Scientist: The target is the cellobiose-specific IIA component of the PTS system from Loigolactobacillus.

Target sequence: MVEHNANQVMAIMVNSTQAHRLLAAAIQAAKRTEFKAAQQKITAADQALAKARQAQTALLTKEAQGHPVHLTLLLIHAQDHLMSTTAYCETTKEIVALYQKLTLVTSEKKG

Starting binder: ESKMAKNTKQLITTLEDMGKPEFIPIISKLKEVVIEFENVPPGDKEGYDKIVKKAERVALELAALI

Here is the predicted structure of the unmutated complex.
Amino acid sequence: MVEHNANQVMAIMVNSTQAHRLLAAAIQAAKRTEFKAAQQKITAADQALAKARQAQTALLTKEAQGHPVHLTLLLIHAQDHLMSTTAYCETTKEIVALYQKLTLVTSEKKG
Amino acid sequence: ESKMAKNTKQLITTLEDMGKPEFIPIISKLKEVVIEFENVPPGDKEGYDKIVKKAERVALELAALI
Repeated sequence: MVEHNANQVMAIMVNSTQAHRLLAAAIQAAKRTEFKAAQQKITAADQALAKARQAQTALLTKEAQGHPVHLTLLLIHAQDHLMSTTAYCETTKEIVALYQKLTLVTSEKKG
Repeated sequence: ESKMAKNTKQLITTLEDMGKPEFIPIISKLKEVVIEFENVPPGDKEGYDKIVKKAERVALELAALI
């Protein structure tokens, strides 16, 4: 192996998976019109994704310094999971905004 | 506590919160890994590296599910 990187790979996996869970929960909160809770979950998901990107940056920095990391399917999957969850995060923000607009329209009609 | 043990504990909590039955065997194996990290003697690099490899094999099983 060129470089041992298990800790960083696991950090990417853990934090991306946590973010994905939080984003799914944010959509469920928005369906229940719990928009403060939805936003808190999105904020926590962004923080988890930032931690996953910090672990990714550590690997990129090692390669830039001439110490490339050994590519494994686990590393490739972790990277794919991070990118997929990042896109899901942006989509979740739009979904929550749509539920907010729907709720505003319905409440203005009643009020 | 090693960074690997901390990450493994965080993964267990995340998977438990998701509540999917297909994660139950994964969670059980990760809990074994945590116990092994907690019991490896300081300075036992060979023992530590074996536990890391076990954690990676379990993470690969998880990767097939997510």

Colleague: Every structure and binding outcome we discuss comes from computation, not from experiment.

Scientist: What happens with L15I in the binder's first helix and I66H at its C-terminus?

Colleague: The mutant ranks lower, so the start remains our working design. L15 only grazes target T17, while I66 rests against target H81. The mutant has no reliable pose, so contacts cannot explain the drop.

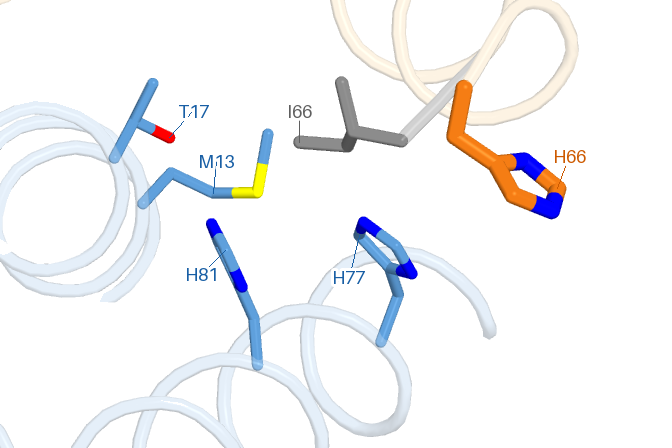
I66H, with the old side chain gray, the new one orange, and target M13, T17, H77 and H81 blue. Only one of the repeated predictions is pictured each time, with dashes for its possible hydrogen bonds; the description keeps to bonds found in a majority of the models.

Scientist: How about L11E in helix 1 with L62M in helix 3?

Colleague: Predicted binding is far weaker. L11 lies against target V14, and L62 only skims target M13. The mutant cannot be placed with confidence, but putting a carboxylate against a valine is a plausible cost.

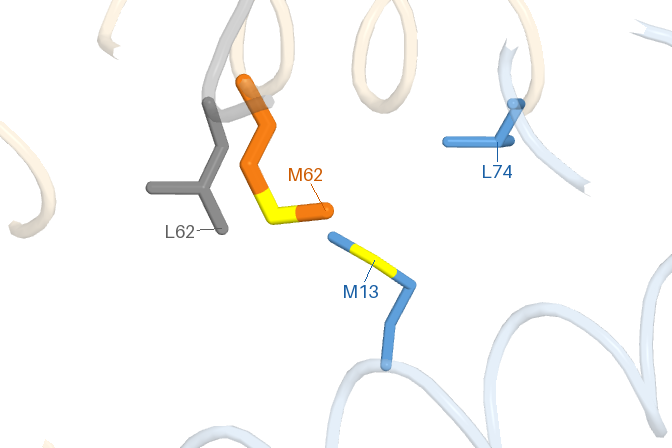
L62M beside target M13 and L74, with the mutant overlaid on the earlier pose.

Scientist: And M4R with L15I, both in helix 1?

Colleague: The calculation disfavors them. M4 nestles against target A6, N7 and M10, whereas arginine hydrogen-bonds to target H4 and N7. The binder shifts, bringing I15 onto target V14 but taking T14 off target T17. The new contacts apparently do not repay the lost packing.

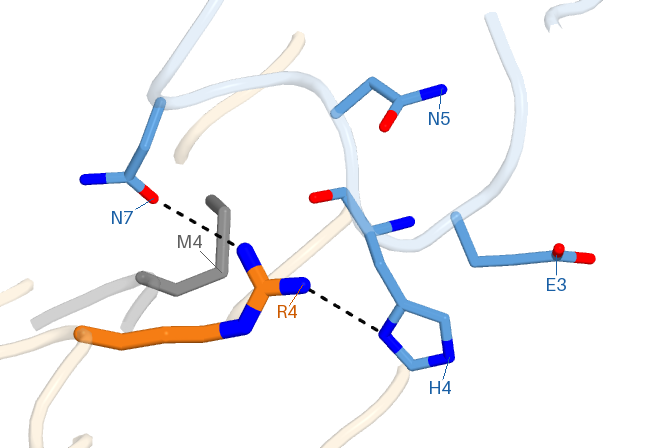
M4R near target E3, H4, N5 and N7, with the old binder overlaid on the new pose.

Scientist: What about K3E near the binder's N-terminus and E56V in helix 3?

Colleague: The modelled interface deteriorates. K3 leans on target N7, and E56 on target A6 and L74, but their shorter replacements hardly reach those partners. Binder D49 also ends up near target E3, which may add repulsion between like charges.

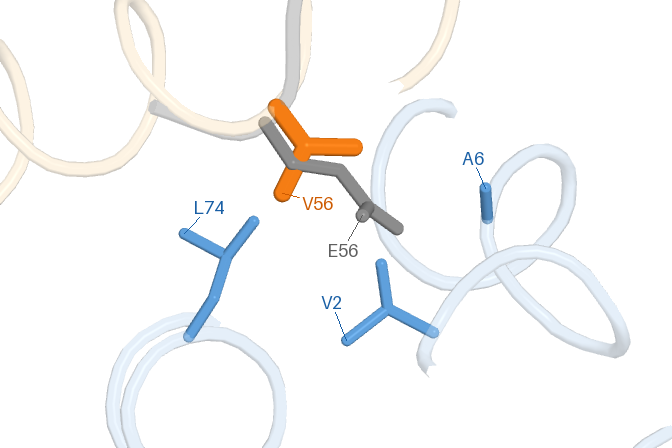
E56V with target V2, A6 and L74.

Scientist: Suppose we take E56L with I66K.

Colleague: That ranks lower. Leucine keeps the contacts with target A6 and L74, but lysine leaves target H81 and finds no stable partner. Binder D17 gains a salt bridge to target R21, which seemingly cannot offset that loss and others at target N7 and Q18.

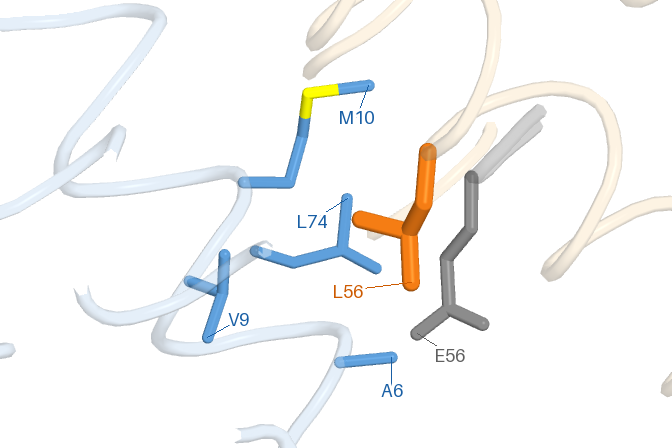
E56L among target A6, V9, M10 and L74.

Scientist: What does M18F in helix 1 do alongside I66M?

Colleague: Predicted binding is weaker. Phenylalanine keeps methionine's contact with target R21 and adds target T17 and H20, while M66 still meets target H81. The contacts don't explain the decline, but they show that touching more residues need not help.

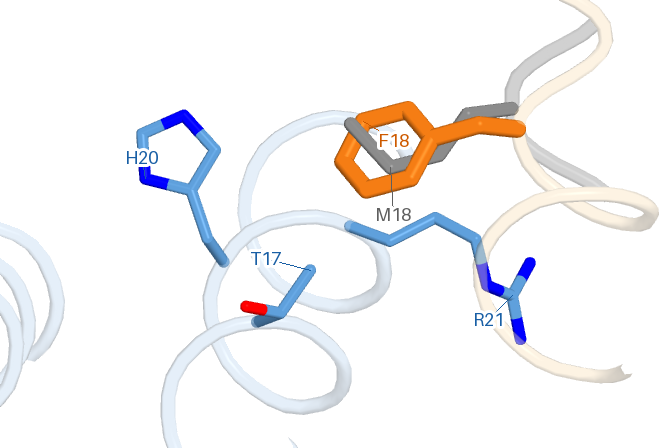
M18F with target T17, H20 and R21.

Scientist: How does K3T fare with A63H in helix 3?

Colleague: It is strongly disfavored by the calculation. In the working design K3 touches target N7, and the small A63 fits against target H77. A histidine ring may crowd that spot, though there is no dependable pose to confirm it.

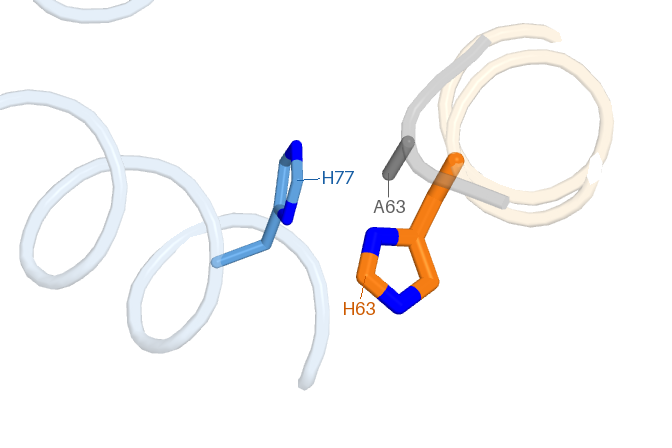
A63H beside target H77.

Scientist: And K3H with A63N, at the same positions?

Colleague: This mutant ranks far lower too, with no trustworthy pose. Both replacements for A63 are larger and more polar, suggesting little room against target H77. Position 3 changes each time, however, so the blame cannot be assigned cleanly.

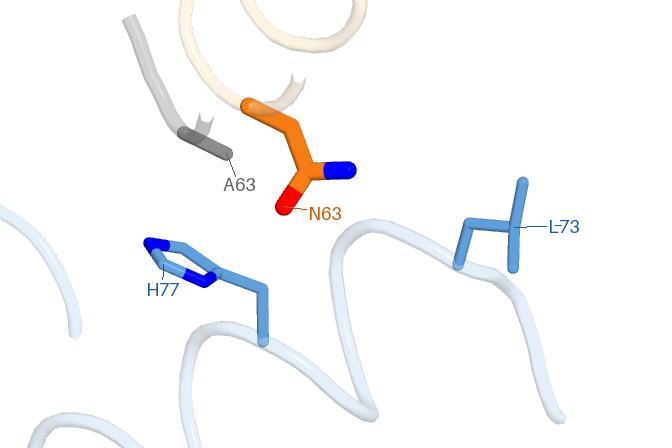
A63N with target L73 and H77.

Scientist: What comes of D17L in helix 1 and L60E in helix 3?

Colleague: The modelled interface deteriorates. Position 17 still touches target R21, and position 60 still touches target L74. The chemistry may be the problem: an acid is removed from beside an arginine, and another is placed against a leucine.

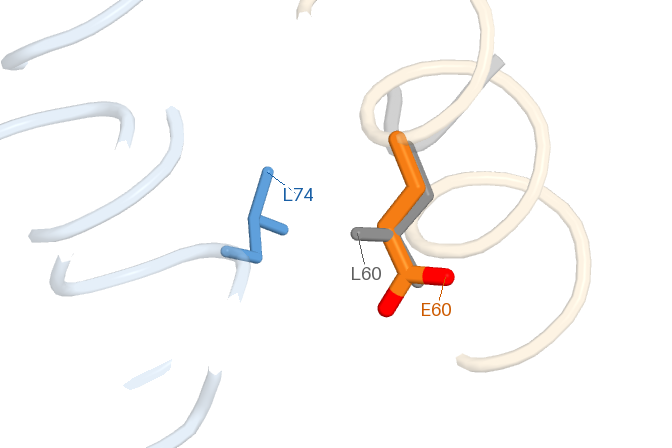
L60E beside target L74.

Scientist: What about the binder substitutions N7S and L11V in helix 1?

Colleague: The ranking is essentially unchanged, and we keep the starting design. Binder N7 hydrogen-bonds to both the backbone and side chain of target N7, and serine keeps the side-chain bond. The pose moves, and V11 reaches target M10 and A11 as well as V14, while binder M4 loses target A6 and M10. Gains and losses appear to cancel.

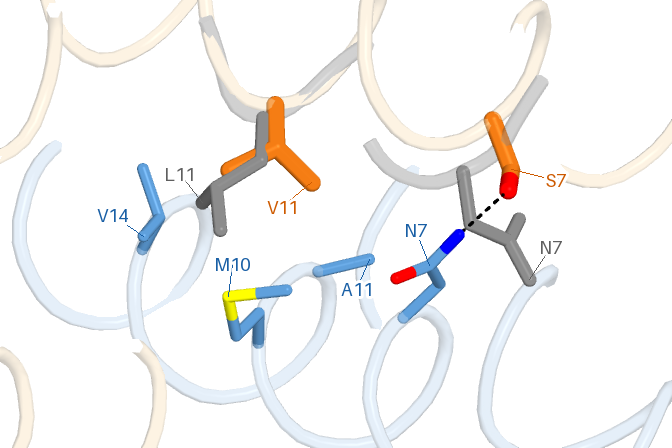
L11V and N7S near target N7, M10, A11 and V14, with the old binder overlaid on the new pose.

Scientist: What if two tyrosines go in, E56Y and I66Y?

Colleague: Predicted binding is much weaker. E56 sits against target A6 and L74, and I66 against target H81. Bulky rings might be hard to accommodate at either site, but the mutant's placement is too uncertain to tell.

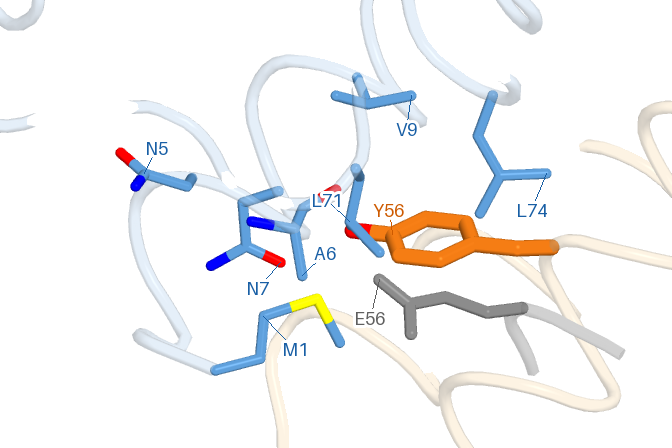
E56Y with target M1, N5, A6, N7, V9, L71 and L74.

Scientist: And binder N7L with A59V in helix 3?

Colleague: The modelled interface improves, and this becomes the working design. Leucine gives up the hydrogen bonds to target N7 and lies across target M10, A11 and V14. Valine keeps alanine's contact with target M10 and trades target L74 for M13. Binder L11 also gains target T17, and T14 gains target R21. Covering the nonpolar patch probably outweighs the lost hydrogen bonds, although neither substitution can take sole credit.

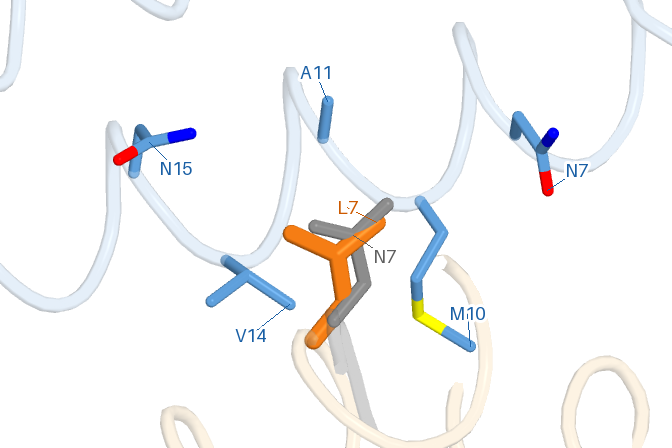
N7L with target N7, M10, A11, V14 and N15.

Scientist: On that background, what do K3E and T8V do in helix 1?

Colleague: The mutant ranks higher, so both join the working design. Where lysine only touches target N7, glutamate also hydrogen-bonds to it, perhaps supplying a polar partner that N7L removed. T8 just brushes target M10, and V8 has no lasting contact. K3E also appears in an earlier, lower-ranked mutant with E56V, so the accompanying substitution or the background seems to matter.

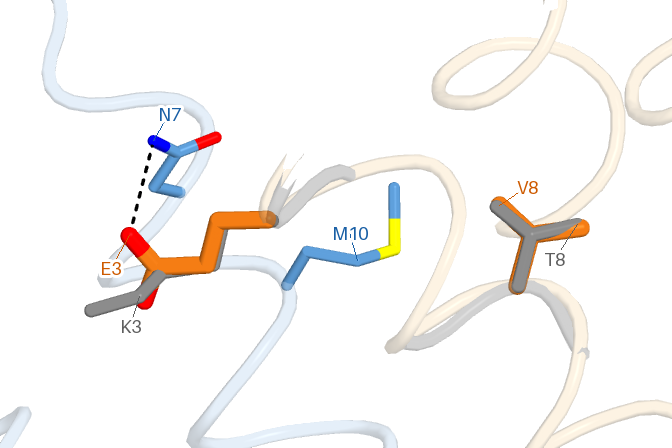
K3E and T8V with target N7 and M10.

Scientist: How about L7R with D17P, also in helix 1?

Colleague: The calculation heavily disfavors that pair. Arginine holds on to target M10 and A11 but loses V14, and brings a charge to a nonpolar patch. Proline scarcely reaches target R21 and, lacking a backbone NH, may disturb the helix. Binder L11 also loses target T17, and T14 loses target R21.

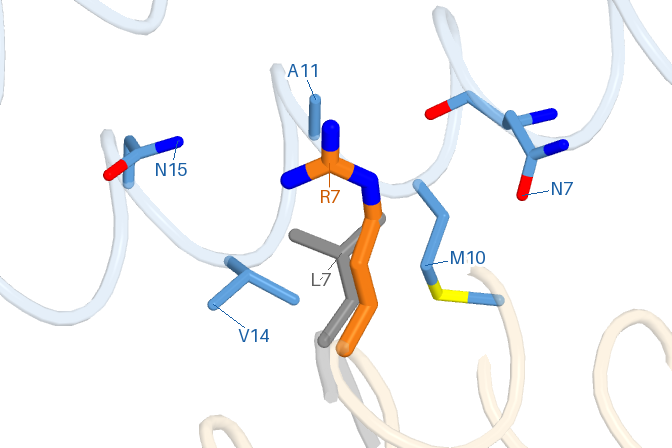
L7R with target N7, M10, A11, V14 and N15.

Scientist: What happens with E3H and I66W, at the binder's two ends?

Colleague: Predicted binding is weaker. Histidine stays against target N7 but without glutamate's hydrogen bond. I66, which in the working design meets both target M13 and H81, gives way to a tryptophan resting on target H77 instead. Either loss could account for the result.

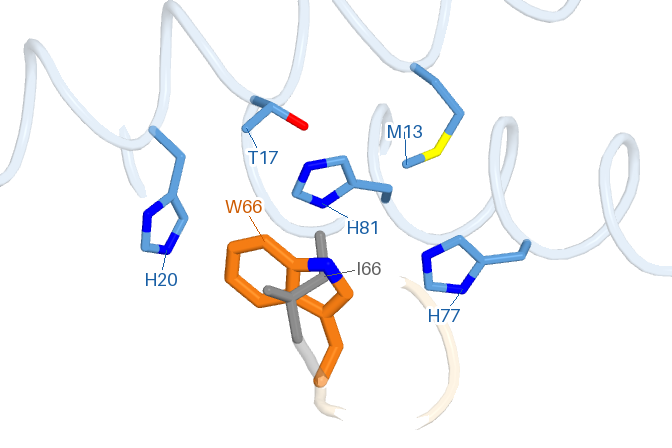
I66W with target M13, T17, H20, H77 and H81.

Scientist: And the neighbors A55L and E56D in helix 3?

Colleague: They rank far lower. A55 is at the edge of contact with target M10, while E56 now hydrogen-bonds to target H4 and leans on target L74. Aspartate may be too short to do both, or leucine may crowd the interface. No reliable pose settles it.

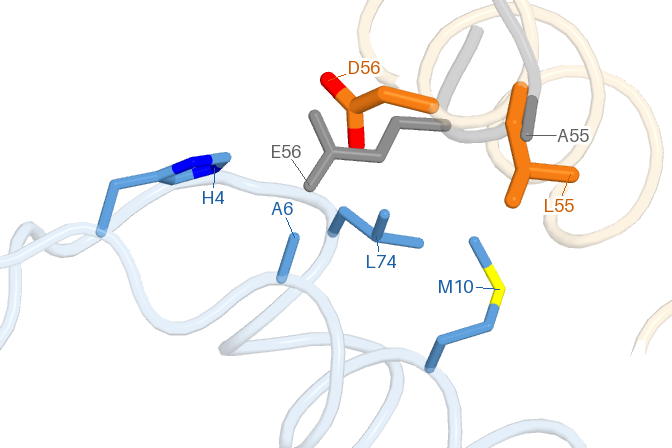
E56D and A55L near target H4, A6, M10 and L74, with the mutant overlaid on the earlier pose.

Scientist: What if E56D comes with L7A instead?

Colleague: The modelled interface deteriorates sharply, again leaving the pose uncertain. Alanine's methyl group is unlikely to cover target M10, A11 and V14 as leucine does. Since E56D is shared with the previous mutant, it may contribute to both drops.

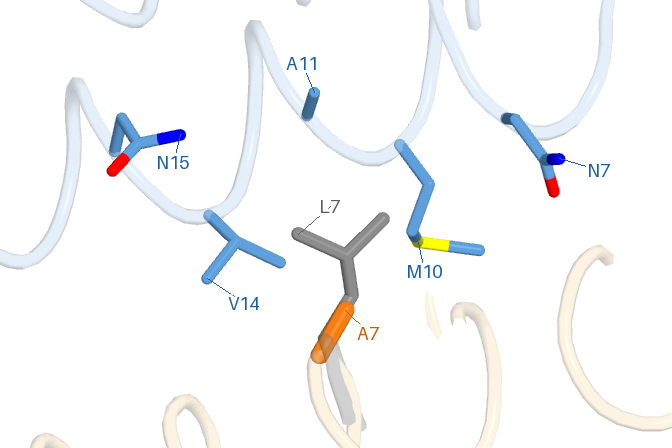
L7A near target N7, M10, A11, V14 and N15, with the mutant overlaid on the earlier pose.

Scientist: How does T14A in helix 1 fare with E56V?

Colleague: Predicted binding is far weaker. T14 fits against target T17, Q18 and R21, all of which alanine only grazes. Valine loses glutamate's hydrogen bond to target H4 and most of its contact with target L74. Binder D17 forms a salt bridge with target R21, but that apparently cannot make up for shortening both side chains.

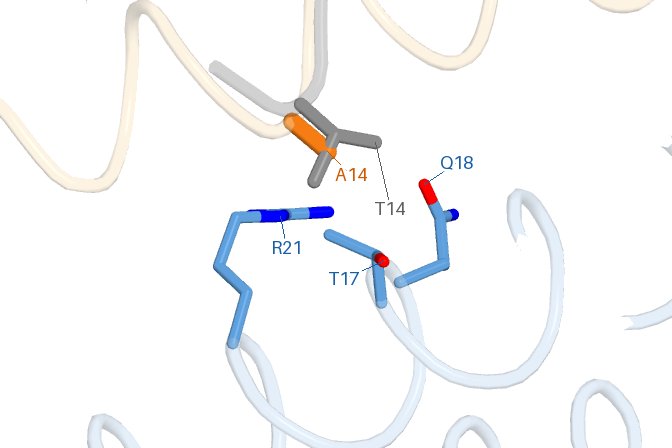
T14A with target T17, Q18 and R21.

Scientist: And L7F with V59K?

Colleague: That mutant is strongly disfavored by the calculation. L7 and V59 both touch target M10, and between them cover target A11, M13 and V14. A rigid ring may fit poorly there, and burying lysine's charge would be costly, though without a credible pose both ideas remain inferences.

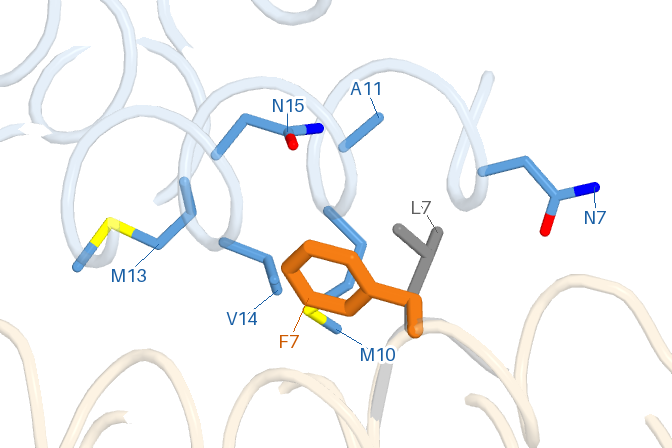
L7F near target N7, M10, A11, M13, V14 and N15, with the mutant overlaid on the earlier pose.

Scientist: Which design is best overall?

Colleague: The one carrying K3E, N7L, T8V and A59V. It ranks far higher than the start, and its interface is predicted with confidence.

Final binder: ESEMAKLVKQLITTLEDMGKPEFIPIISKLKEVVIEFENVPPGDKEGYDKIVKKAERVVLELAALI

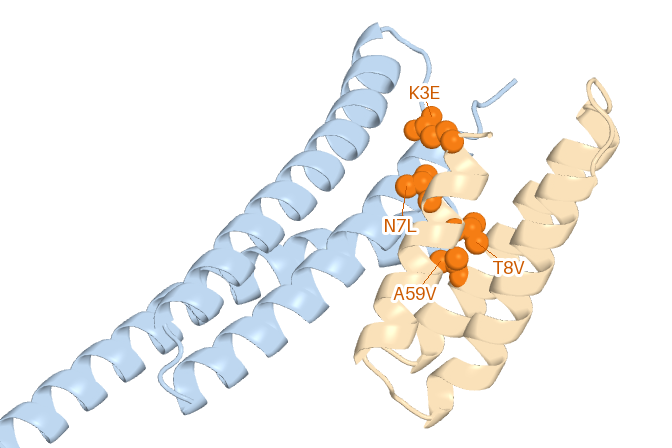
The final complex, with the target pale blue, the binder pale orange, and side chains that differ from the start as orange spheres.

Scientist: So what does this target want from a binder?

Colleague: The predictions favor medium-sized nonpolar side chains over target M10, A11, M13 and V14, supplied by binder M4, L7 and L11 in helix 1 and V59 in helix 3. Beside that core, they favor L60 against target L74, a small A63 against target H77, and I66 against target M13 and H81. Around the edge, binder E3 and E56 hydrogen-bond to target N7 and H4 respectively, T14 fits against target T17, Q18 and R21, and D17 and M18 also meet that arginine.

The calculation disfavors mutants that put charges at binder positions 4, 7, 11, 59, 60 or 66, or rings at 7, 18, 56, 63 or 66. The same goes for shortening E56, cutting L7 or T14 to alanine, or placing proline at 17. Because the substitutions all come in pairs, each single-position preference is an inference.